Nanobody edits against a bacterial SET domain methyltransferase

The target is a bacterial SET domain-containing protein-lysine N-methyltransferase. Its site spans a helix bearing Glu48, Phe51 and His52, a loop including Pro54 and Phe58, strand residues Val62 and Trp64, and a second loop bearing Tyr121.

Target sequence: MPKPKIFTESDFDVRPSTIKGAGQGLFAKTHIREEDTIGYYTGEVIDENAFHDPERPFSAYVLWVCRTHIIIGEGPKANYTRYINHSDEPNAFLVVSHRWKSARFEALCDIAPGEEIFFNYGEDYWE

Starting nanobody: QVQLVESGGALVQPGGSLRLSCAASGFTSSIHAYRWYRQAPGKEREWVAGMYVMGGFTSYEDSVKGRFTISRDDARNTVYLQMNSLKPEDTAVYYCNVYSRDNYWGQGTQVTVSS

A model of the two together, with the target as the first chain:
């Protein structure tokens, strides 16, 4: 069986988003095929008790997988996927798995080198 | 300027119901979550219920599950906590929290459950 394509940070550029006011965006440096896994969302992993601690500081990078697995996309364990911005016309989508305690971005269509990668914040898939 | 205004706190008998409201205004950034906390005298603040906007997820502290319901009026930027089957141990100051560009807290509304 063919092995899944594995991307690393060197396959992407982080630079100003094509969306005004969105800050940095993530751009492909290589061709990404429809259904390729772009990357897994990573960072500090906490449970819901820690998330709801009134003393816990705010983060803009919270991704909720389940009660025992909430990913904070900050710090040294975070990766390039934290730079994927929202668009109403996305070329990627978020897949969240309670079973595997993971969240990943998959390509919705082919993405050419130089294209910015987007997902729709309100449209996630569960498996 | 961000404002959170809680209302609806009152004195009720055990078994009664209350609906708390939290009117949120002045937010210029996306709101990620709405949460309710409570603090009884001499105790630490504790989380009660939350609504996480992405995915429409709600969650409840075990002791209130089935009795309390968090909900939202999208048109008014108002969050509610419907509290049914109230018990004396539910007596506390209830605080609204909005998770947006920061943690924003209301000033609290007193709920007292007593015979």
């Amino acid at each position: 069986m063919p092995k899944p394509k594995i991307f690393t940070e060197s396959d992407f550029d982080v630079r100003p988003s094509t969306i005004k006011g969105a800050g940095q965006g993530l751009f492909a440096k290589t061709h990404i095929r429809e259904e390729d896994t772009i990357g897994y969302y990573t960072g500090e992993v906490i449970d819901e008790n820690a998330f709801h601690d009134p003393e816990r500081p705010f983060s803009a990078y919270v991704l909720w997988v389940c009660r025992t697995h909430i990913i904070i996309g900050e710090g040294p364990k975070a990766n390039y996927t934290r730079y994927i911005n929202h668009s109403d016309e996305p070329n990627a989508f978020l897949v969240v798995s309670h079973r595997w305690k993971s969240a990943r971005f998959e390509a919705l269509c082919d993405i050419a080198p130089g294209e910015e990668i987007f997902f729709n914040y309100g449209e996630d898939y569960w498996e | 300027q961000v404002q959170l205004v809680e209302s609806g706190g009152a004195l009720v008998q055990p078994g009664g119901s209350l609906r708390l409201s939290c009117a949120a205004s002045g937010f210029t950034s996306s709101i990620h979550a709405y949460r309710w906390y409570r603090q009884a005298p001499g105790k630490e603040r504790e989380w009660v219920a939350g609504m996480y906007v992405m995915g429409g997820f709600t969650s409840y502290e075990d002791s209130v599950k089935g009795r309390f319901t968090i909900s939202r009026d999208d048109a008014r930027n108002t969050v509610y906590l419907q509290m049914n089957s109230l018990k004396p141990e539910d007596t506390a100051v209830y605080y609204c929290n909005v998770y947006s560009r920061d943690n924003y807290w209301g000033q609290g509304t007193q709920v007292t459950v007593s015979s």

All structures and outcomes here are computed predictions, untested by experiment. Numbering is sequential along each chain, not an antibody scheme. Below, residues are the binder's unless marked as the target's. Each candidate is compared with the parent sequence, the best design so far.

1. Problem: Tyr52 in CDR2 rests against target Phe51 and Trp64, while Asp102 in CDR3 grazes target Phe58. What is the expected binding outcome of Y52R/D102Y? Solution: Probably much diminished binding. No reliable pose emerges. A charge may suit this aromatic patch poorly, though the edits cannot be separated.

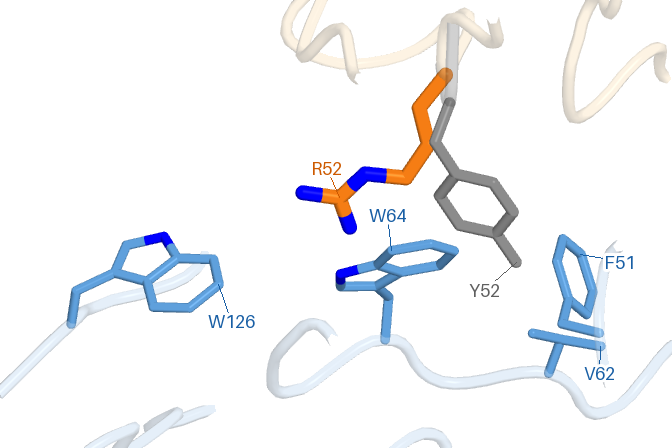
Y52R overlaid on the parent's pose near target Phe51, Val62 and Trp64, with the old side chain gray, the new orange and target residues blue. In every panel, a dashed line is a polar contact in that particular model; some don't hold up in repeat predictions, and the text doesn't count them.

2. Problem: Arg101 and Asp102 only brush target Phe58. Does R101P/D102G favour predicted binding or disfavour it? Solution: Disfavours it strongly, leaving the placement uncertain. Proline restricts a backbone and glycine loosens it, so CDR3 may change shape.

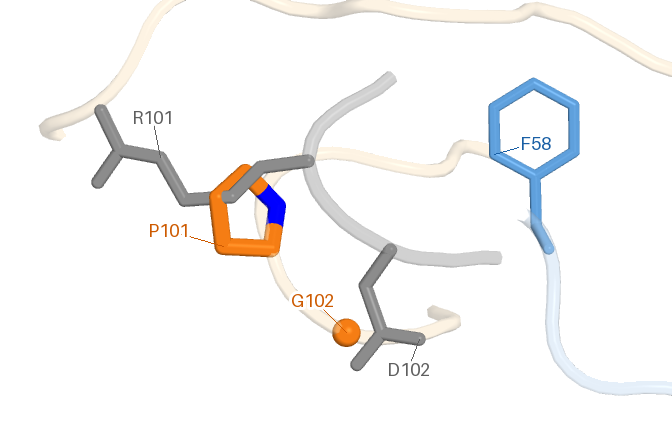
R101P/D102G beside target Phe58.

3. Problem: Tyr52 lies against target Phe51 and Trp64. True or false: Y52F weakens predicted binding. Solution: False, it strengthens it. Phe52 keeps the same partners, suggesting that this hydrophobic patch prefers a ring without the hydroxyl. The edit is carried forward.

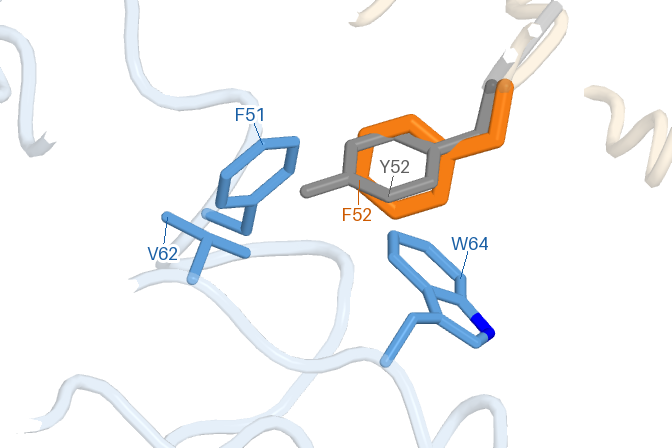
Y52F with target Phe51, Val62 and Trp64.

4. Problem: His32 in CDR1 contacts target Phe58. Tyr99 in CDR3 meets target Phe51, Phe58 and Val62 and hydrogen-bonds to the target's Ser59 backbone. Label H32L/Y99R as a predicted gain, loss or neutral. Solution: Gain, and both edits stay. Leu32 reaches target Phe51 and Phe58, while Arg99 retains Phe58 and bonds to the target's Arg56 backbone. The pose shifts, bringing Phe52 onto target Val62 and Tyr121. Better hydrophobic packing may explain this.

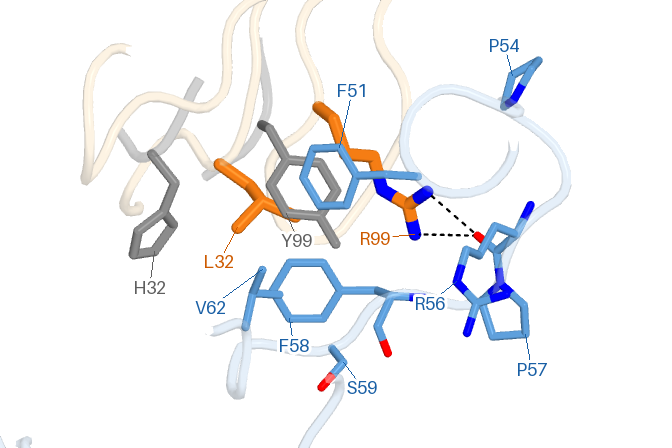
H32L/Y99R with target Phe51, Arg56, Phe58 and Ser59.

5. Problem: Neither Ser30 nor Asp102 touches the target consistently. How does S30R/D102S look for binding? Solution: Very poor; predicted binding deteriorates and no dependable pose is found. The contacts do not explain why.

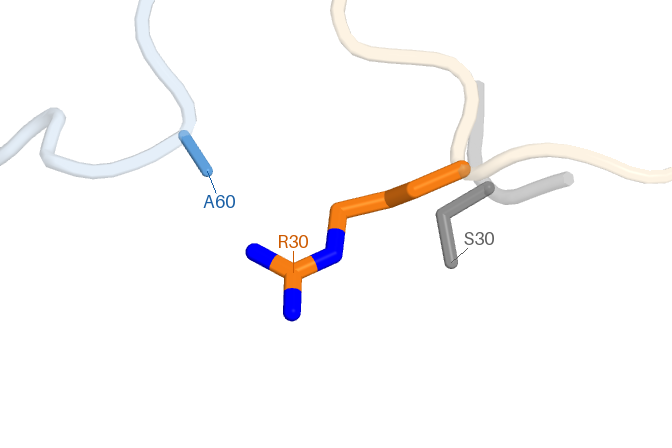
S30R overlaid on the parent's pose near target Ala60.

6. Problem: Leu32 contacts target Phe51 and Phe58, and Gly50 grazes target His52. Phe52 sits among target Phe51, Val62, Trp64 and Tyr121, while Asn103 touches and hydrogen-bonds to target Pro54. Would L32F/G50R/F52L/N103T be an upgrade? Solution: No, a large predicted downgrade, without a settled pose. Removing the central ring or crowding position 50 could be responsible.

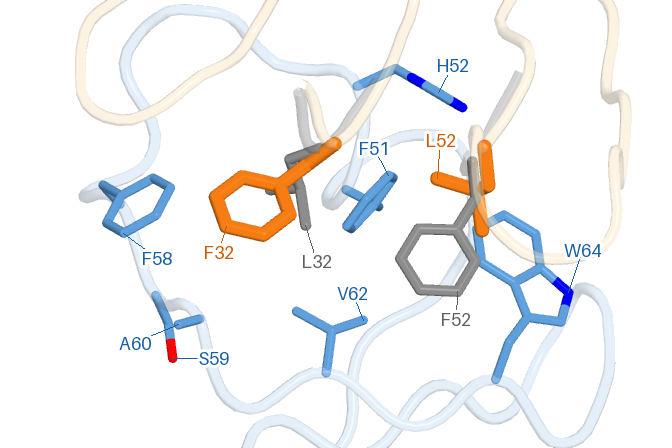
L32F/F52L overlaid on the parent's pose near target Phe51, Phe58 and Trp64.

7. Problem: Ala33 touches target Phe51, Phe57 meets target Trp64 and Trp126, Ser59 hydrogen-bonds to target Glu48, and Ser100 skims target Phe58. What is expected of A33T/F57L/S59R/S100D? Solution: Probably far weaker binding, with no trustworthy pose. Arginine could pair with target Glu48 but might be repelled by target Arg67; no single cause is isolated.

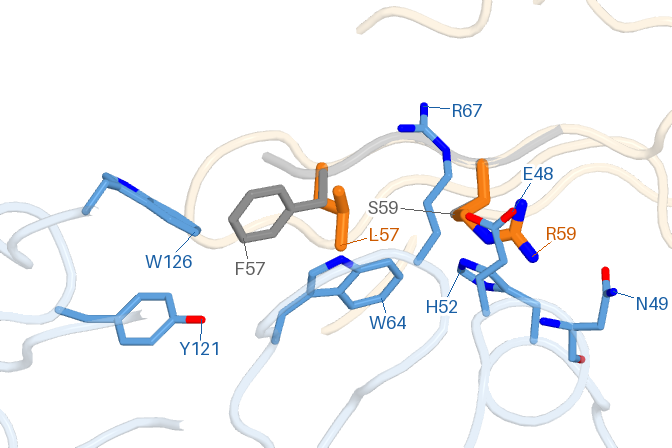
F57L/S59R overlaid on the parent's pose near target Glu48, Trp64 and Arg67.

8. Problem: Phe57 leans on target Trp64 and Trp126, and Ser100 skims target Phe58. Does F57H/S100D favour predicted binding or disfavour it? Solution: Neither, it seems, so the parent sequence stands. His57 keeps both tryptophans, probably because it too is a flat ring. Asp100 stays peripheral, and Phe52 loses target Tyr121.

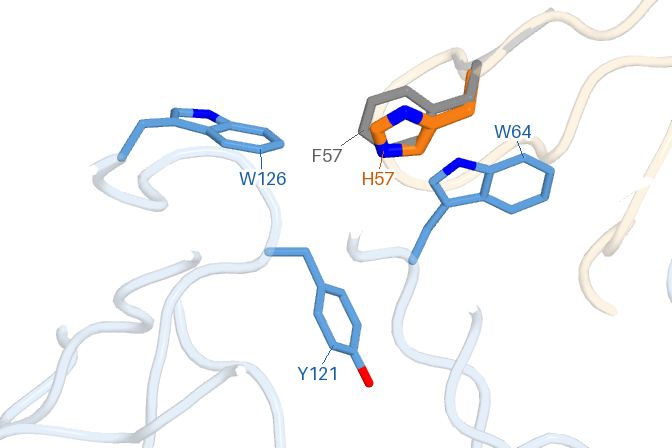
F57H with target Trp64, Tyr121 and Trp126.

9. Problem: Met54 contacts target Tyr121, and Phe57 the target's Trp64 and Trp126. Arg99 and Arg101 touch target Phe58, with Arg99 also bonding to the target's Arg56 backbone. True or false: M54P/F57H/R99Y/R101T weakens predicted binding. Solution: False, it strengthens it, and all these edits are kept. Pro54 holds target Tyr121 and His57 holds target Trp64, while Thr101 and Leu32 withdraw. Tyr99 regains target Phe51 and its bond to the target's Ser59 backbone. That ring and a stiffer CDR2 may both help, but neither is tested alone.

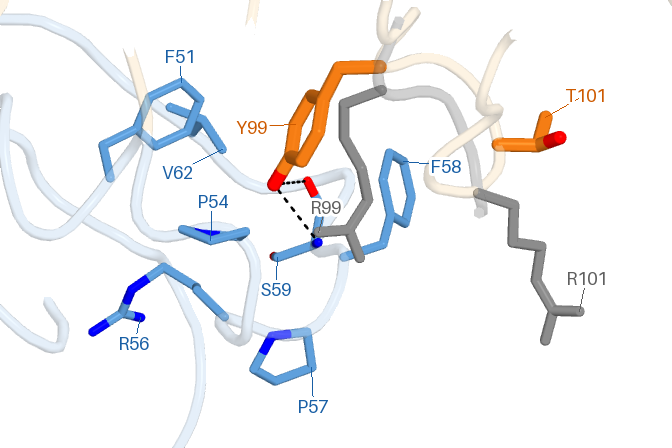
R99Y/R101T with target Phe51, Arg56, Phe58 and Ser59.

10. Problem: Arg35 in CDR1 hydrogen-bonds to target His52 and the target's Phe51 backbone. Label R35N as a predicted gain, loss or neutral. Solution: A heavy loss, with no credible pose. Asparagine can donate hydrogen bonds but is probably too short to reach these partners.

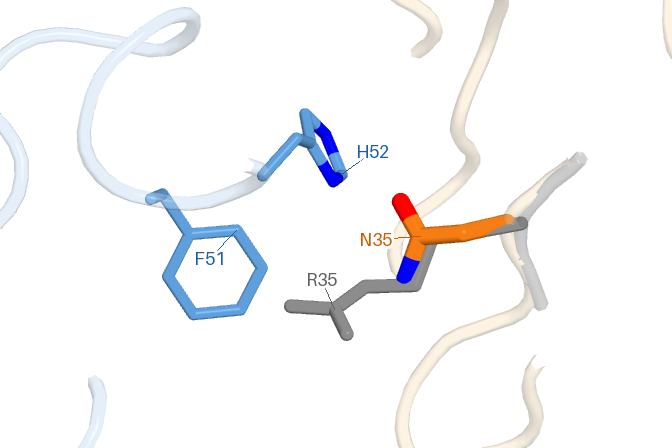
R35N overlaid on the parent's pose near target Phe51 and His52.

11. Problem: Pro54 contacts target Tyr121, and Tyr99 engages target Phe51, Phe58 and Ser59. Asp102 and Asn103 skim the target's Phe58 loop. How does P54I/Y99Q/D102E/N103F look? Solution: Poor; predicted binding deteriorates. Ile54 keeps target Tyr121, Glu102 stays peripheral, and Phe103 gains target Pro57 and Phe58. Gln99 retains the backbone bond but loses target Phe51, while Tyr37 and Phe52 also shed packing. The losses may outweigh the additions.

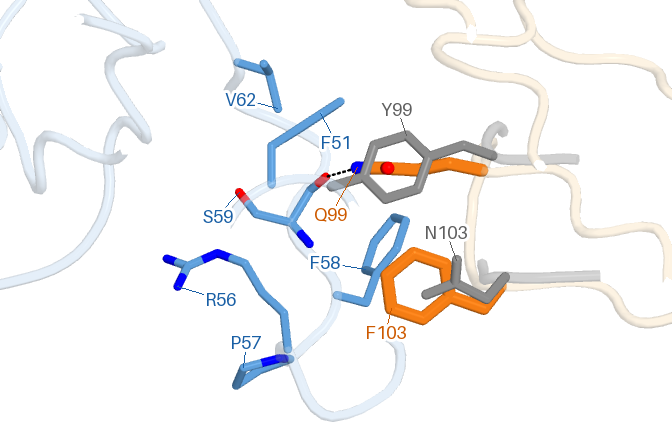
Y99Q/N103F with target Phe51, Pro57, Phe58 and Ser59.

12. Problem: Ala33 lightly touches target Phe51. Suppose someone swaps in A33Q: is that an upgrade? Solution: No, a steep predicted downgrade. Gln33 only grazes target Phe51 and His52, and Phe52 loses target Phe51 and Val62. The longer polar side chain seems to disturb its neighbours' packing.

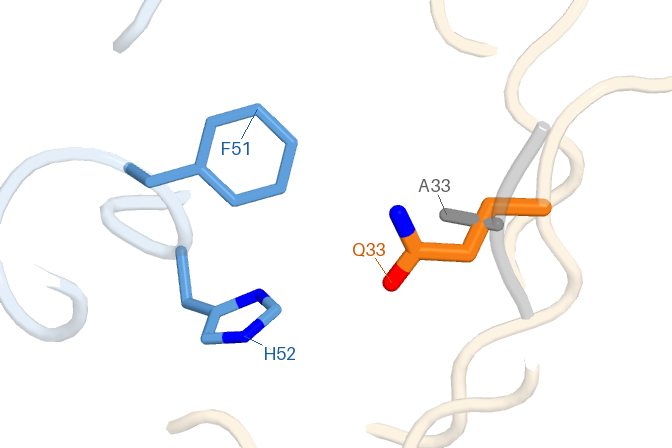
A33Q with target Phe51 and His52.

13. Problem: Thr101 just brushes target Phe58. What is the expected outcome of T101S? Solution: Probably unchanged binding, and the parent sequence remains. Ser101 makes the same glancing contact, so the methyl group appears dispensable.

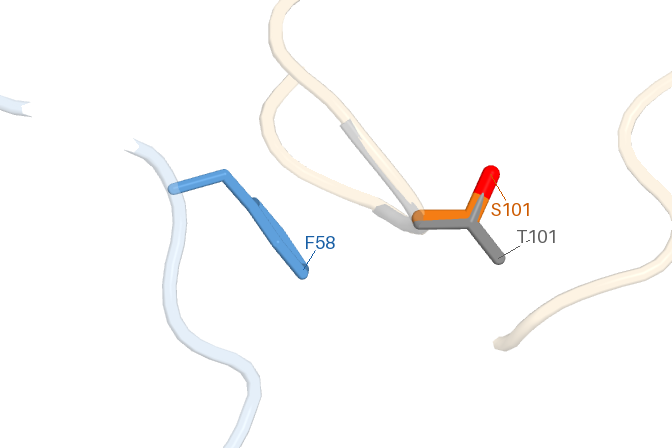
T101S beside target Phe58.

14. Problem: Ala33 sits at the edge of target Phe51. Does A33I favour predicted binding or disfavour it? Solution: Disfavours it. Ile33 packs against target Phe51, but Phe52 loses that ring and Arg35 loses its backbone bond there. As with glutamine, added bulk seems to displace more useful contacts.

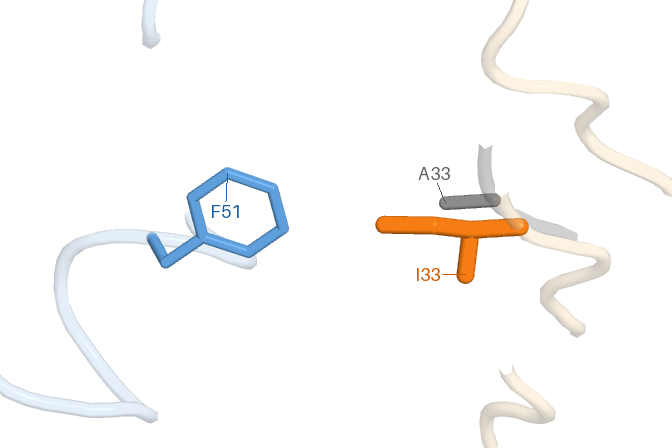
A33I beside target Phe51.

15. Problem: Arg35 bonds to target Phe51 and His52, and Pro54 contacts target Tyr121. Leu32 skims target Ala60 and Tyr121, and Gly55 skims target Gly122. True or false: L32V/R35F/P54S/G55P weakens predicted binding. Solution: True, severely, and the pose is unresolved. Phenylalanine cannot make arginine's hydrogen bonds, which fits the R35N result, though the other edits may contribute.

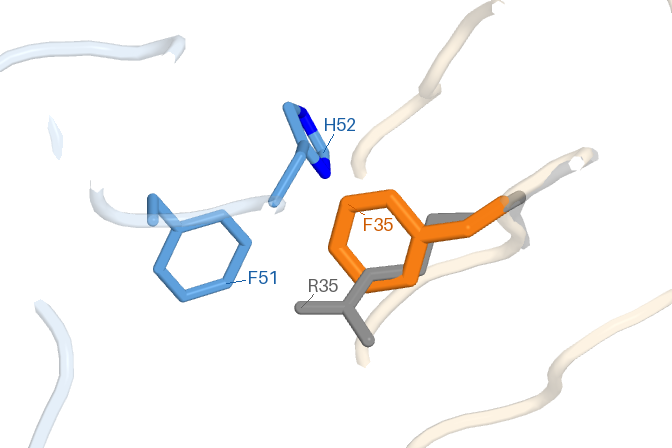
R35F overlaid on the parent's pose near target Phe51 and His52.

16. Problem: Gly50 grazes target His52, and Ser59 hydrogen-bonds to target Glu48. Label G50E/S59A as a predicted gain, loss or neutral. Solution: A large loss. Glu50 bonds to target His52, but Arg35 loses its hydrogen bonds and Ala59 lets go of the target. Glutamate may displace the arginine, although the missing serine hydroxyl could also matter.

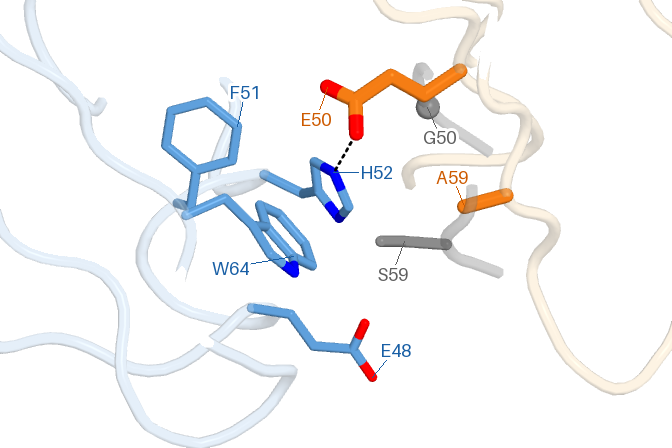
G50E/S59A with target Glu48, Phe51 and His52.

17. Problem: Ser29 has no lasting contact, Leu32 skims target Ala60 and Tyr121, and Thr101 and Asp102 brush target Phe58. How does S29G/L32I/T101P/D102G look? Solution: Very poor; predicted binding falls sharply. Ile32 gains target Phe58 and the other edited residues stay marginal, but Arg35 loses its bond to target His52. As in candidate 2, the proline and glycine may distort CDR3.

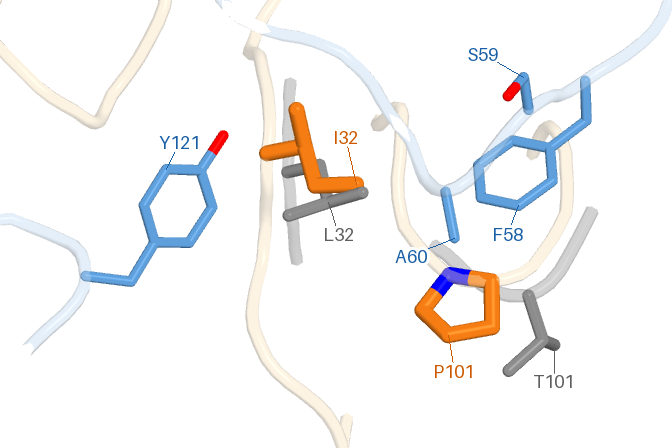
L32I/T101P with target Phe58, Ala60 and Tyr121.

18. Problem: Tyr99 contacts target Phe51 and Phe58 and bonds to the target's Ser59 backbone, while Asp102 grazes target Phe58. Would Y99L/D102M be an upgrade? Solution: No, more of a wash in predicted binding, and neither edit is kept. Leu99 holds only target Phe58, and Met102 stays peripheral. New contacts, from Ala33 to target Phe51 and Asn103 to the target's Pro54 backbone, may compensate.

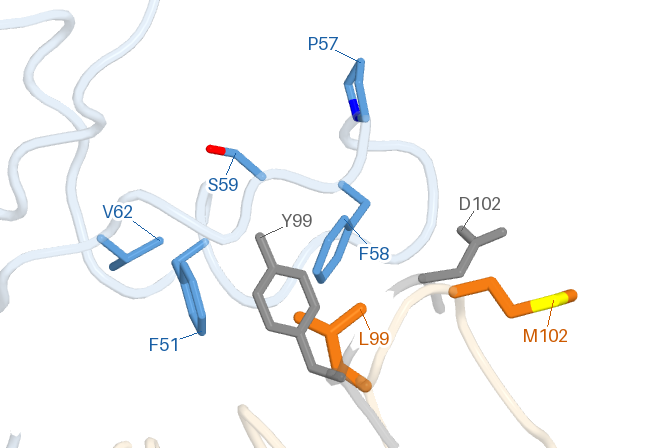
Y99L/D102M with target Phe51, Phe58 and Ser59.

The best design is candidate 9, carrying H32L/Y52F/M54P/F57H/R101T relative to the start. It has a confidently modelled interface and is predicted to bind far better than the starting nanobody.

Final sequence: QVQLVESGGALVQPGGSLRLSCAASGFTSSILAYRWYRQAPGKEREWVAGMFVPGGHTSYEDSVKGRFTISRDDARNTVYLQMNSLKPEDTAVYYCNVYSTDNYWGQGTQVTVSS

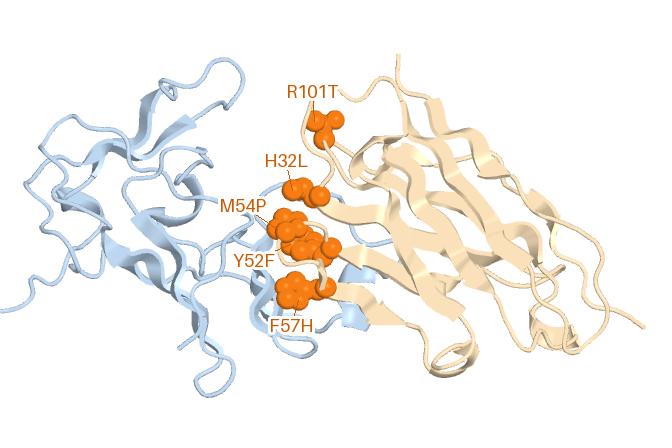
The final complex, with the target pale blue, the binder pale orange and side chains differing from the start as orange spheres.

For this target, the predictions favour Arg35 reaching the helix at target Phe51 and His52, and Phe52 filling the hydrophobic patch of target Phe51, Val62, Trp64 and Tyr121. Framework Tyr37, Trp47 and Trp105 add packing around target His52 and Pro54, and Ser59 offers a hydroxyl to target Glu48. The best design places proline at 54 against target Tyr121 and a flat ring at 57 against target Trp64. Position 99 consistently contacts target Phe58, with tyrosine adding a backbone bond, though arginine and leucine also appear workable.

The predictions argue against replacing Arg35 or enlarging Ala33. Less certainly, because these edits come in combinations, they discourage bulk at 50, a non-aromatic residue at 52, loss of Ser59, and proline with glycine at 101 and 102. A new contact seems to be a poor trade when it displaces Arg35 or Phe52.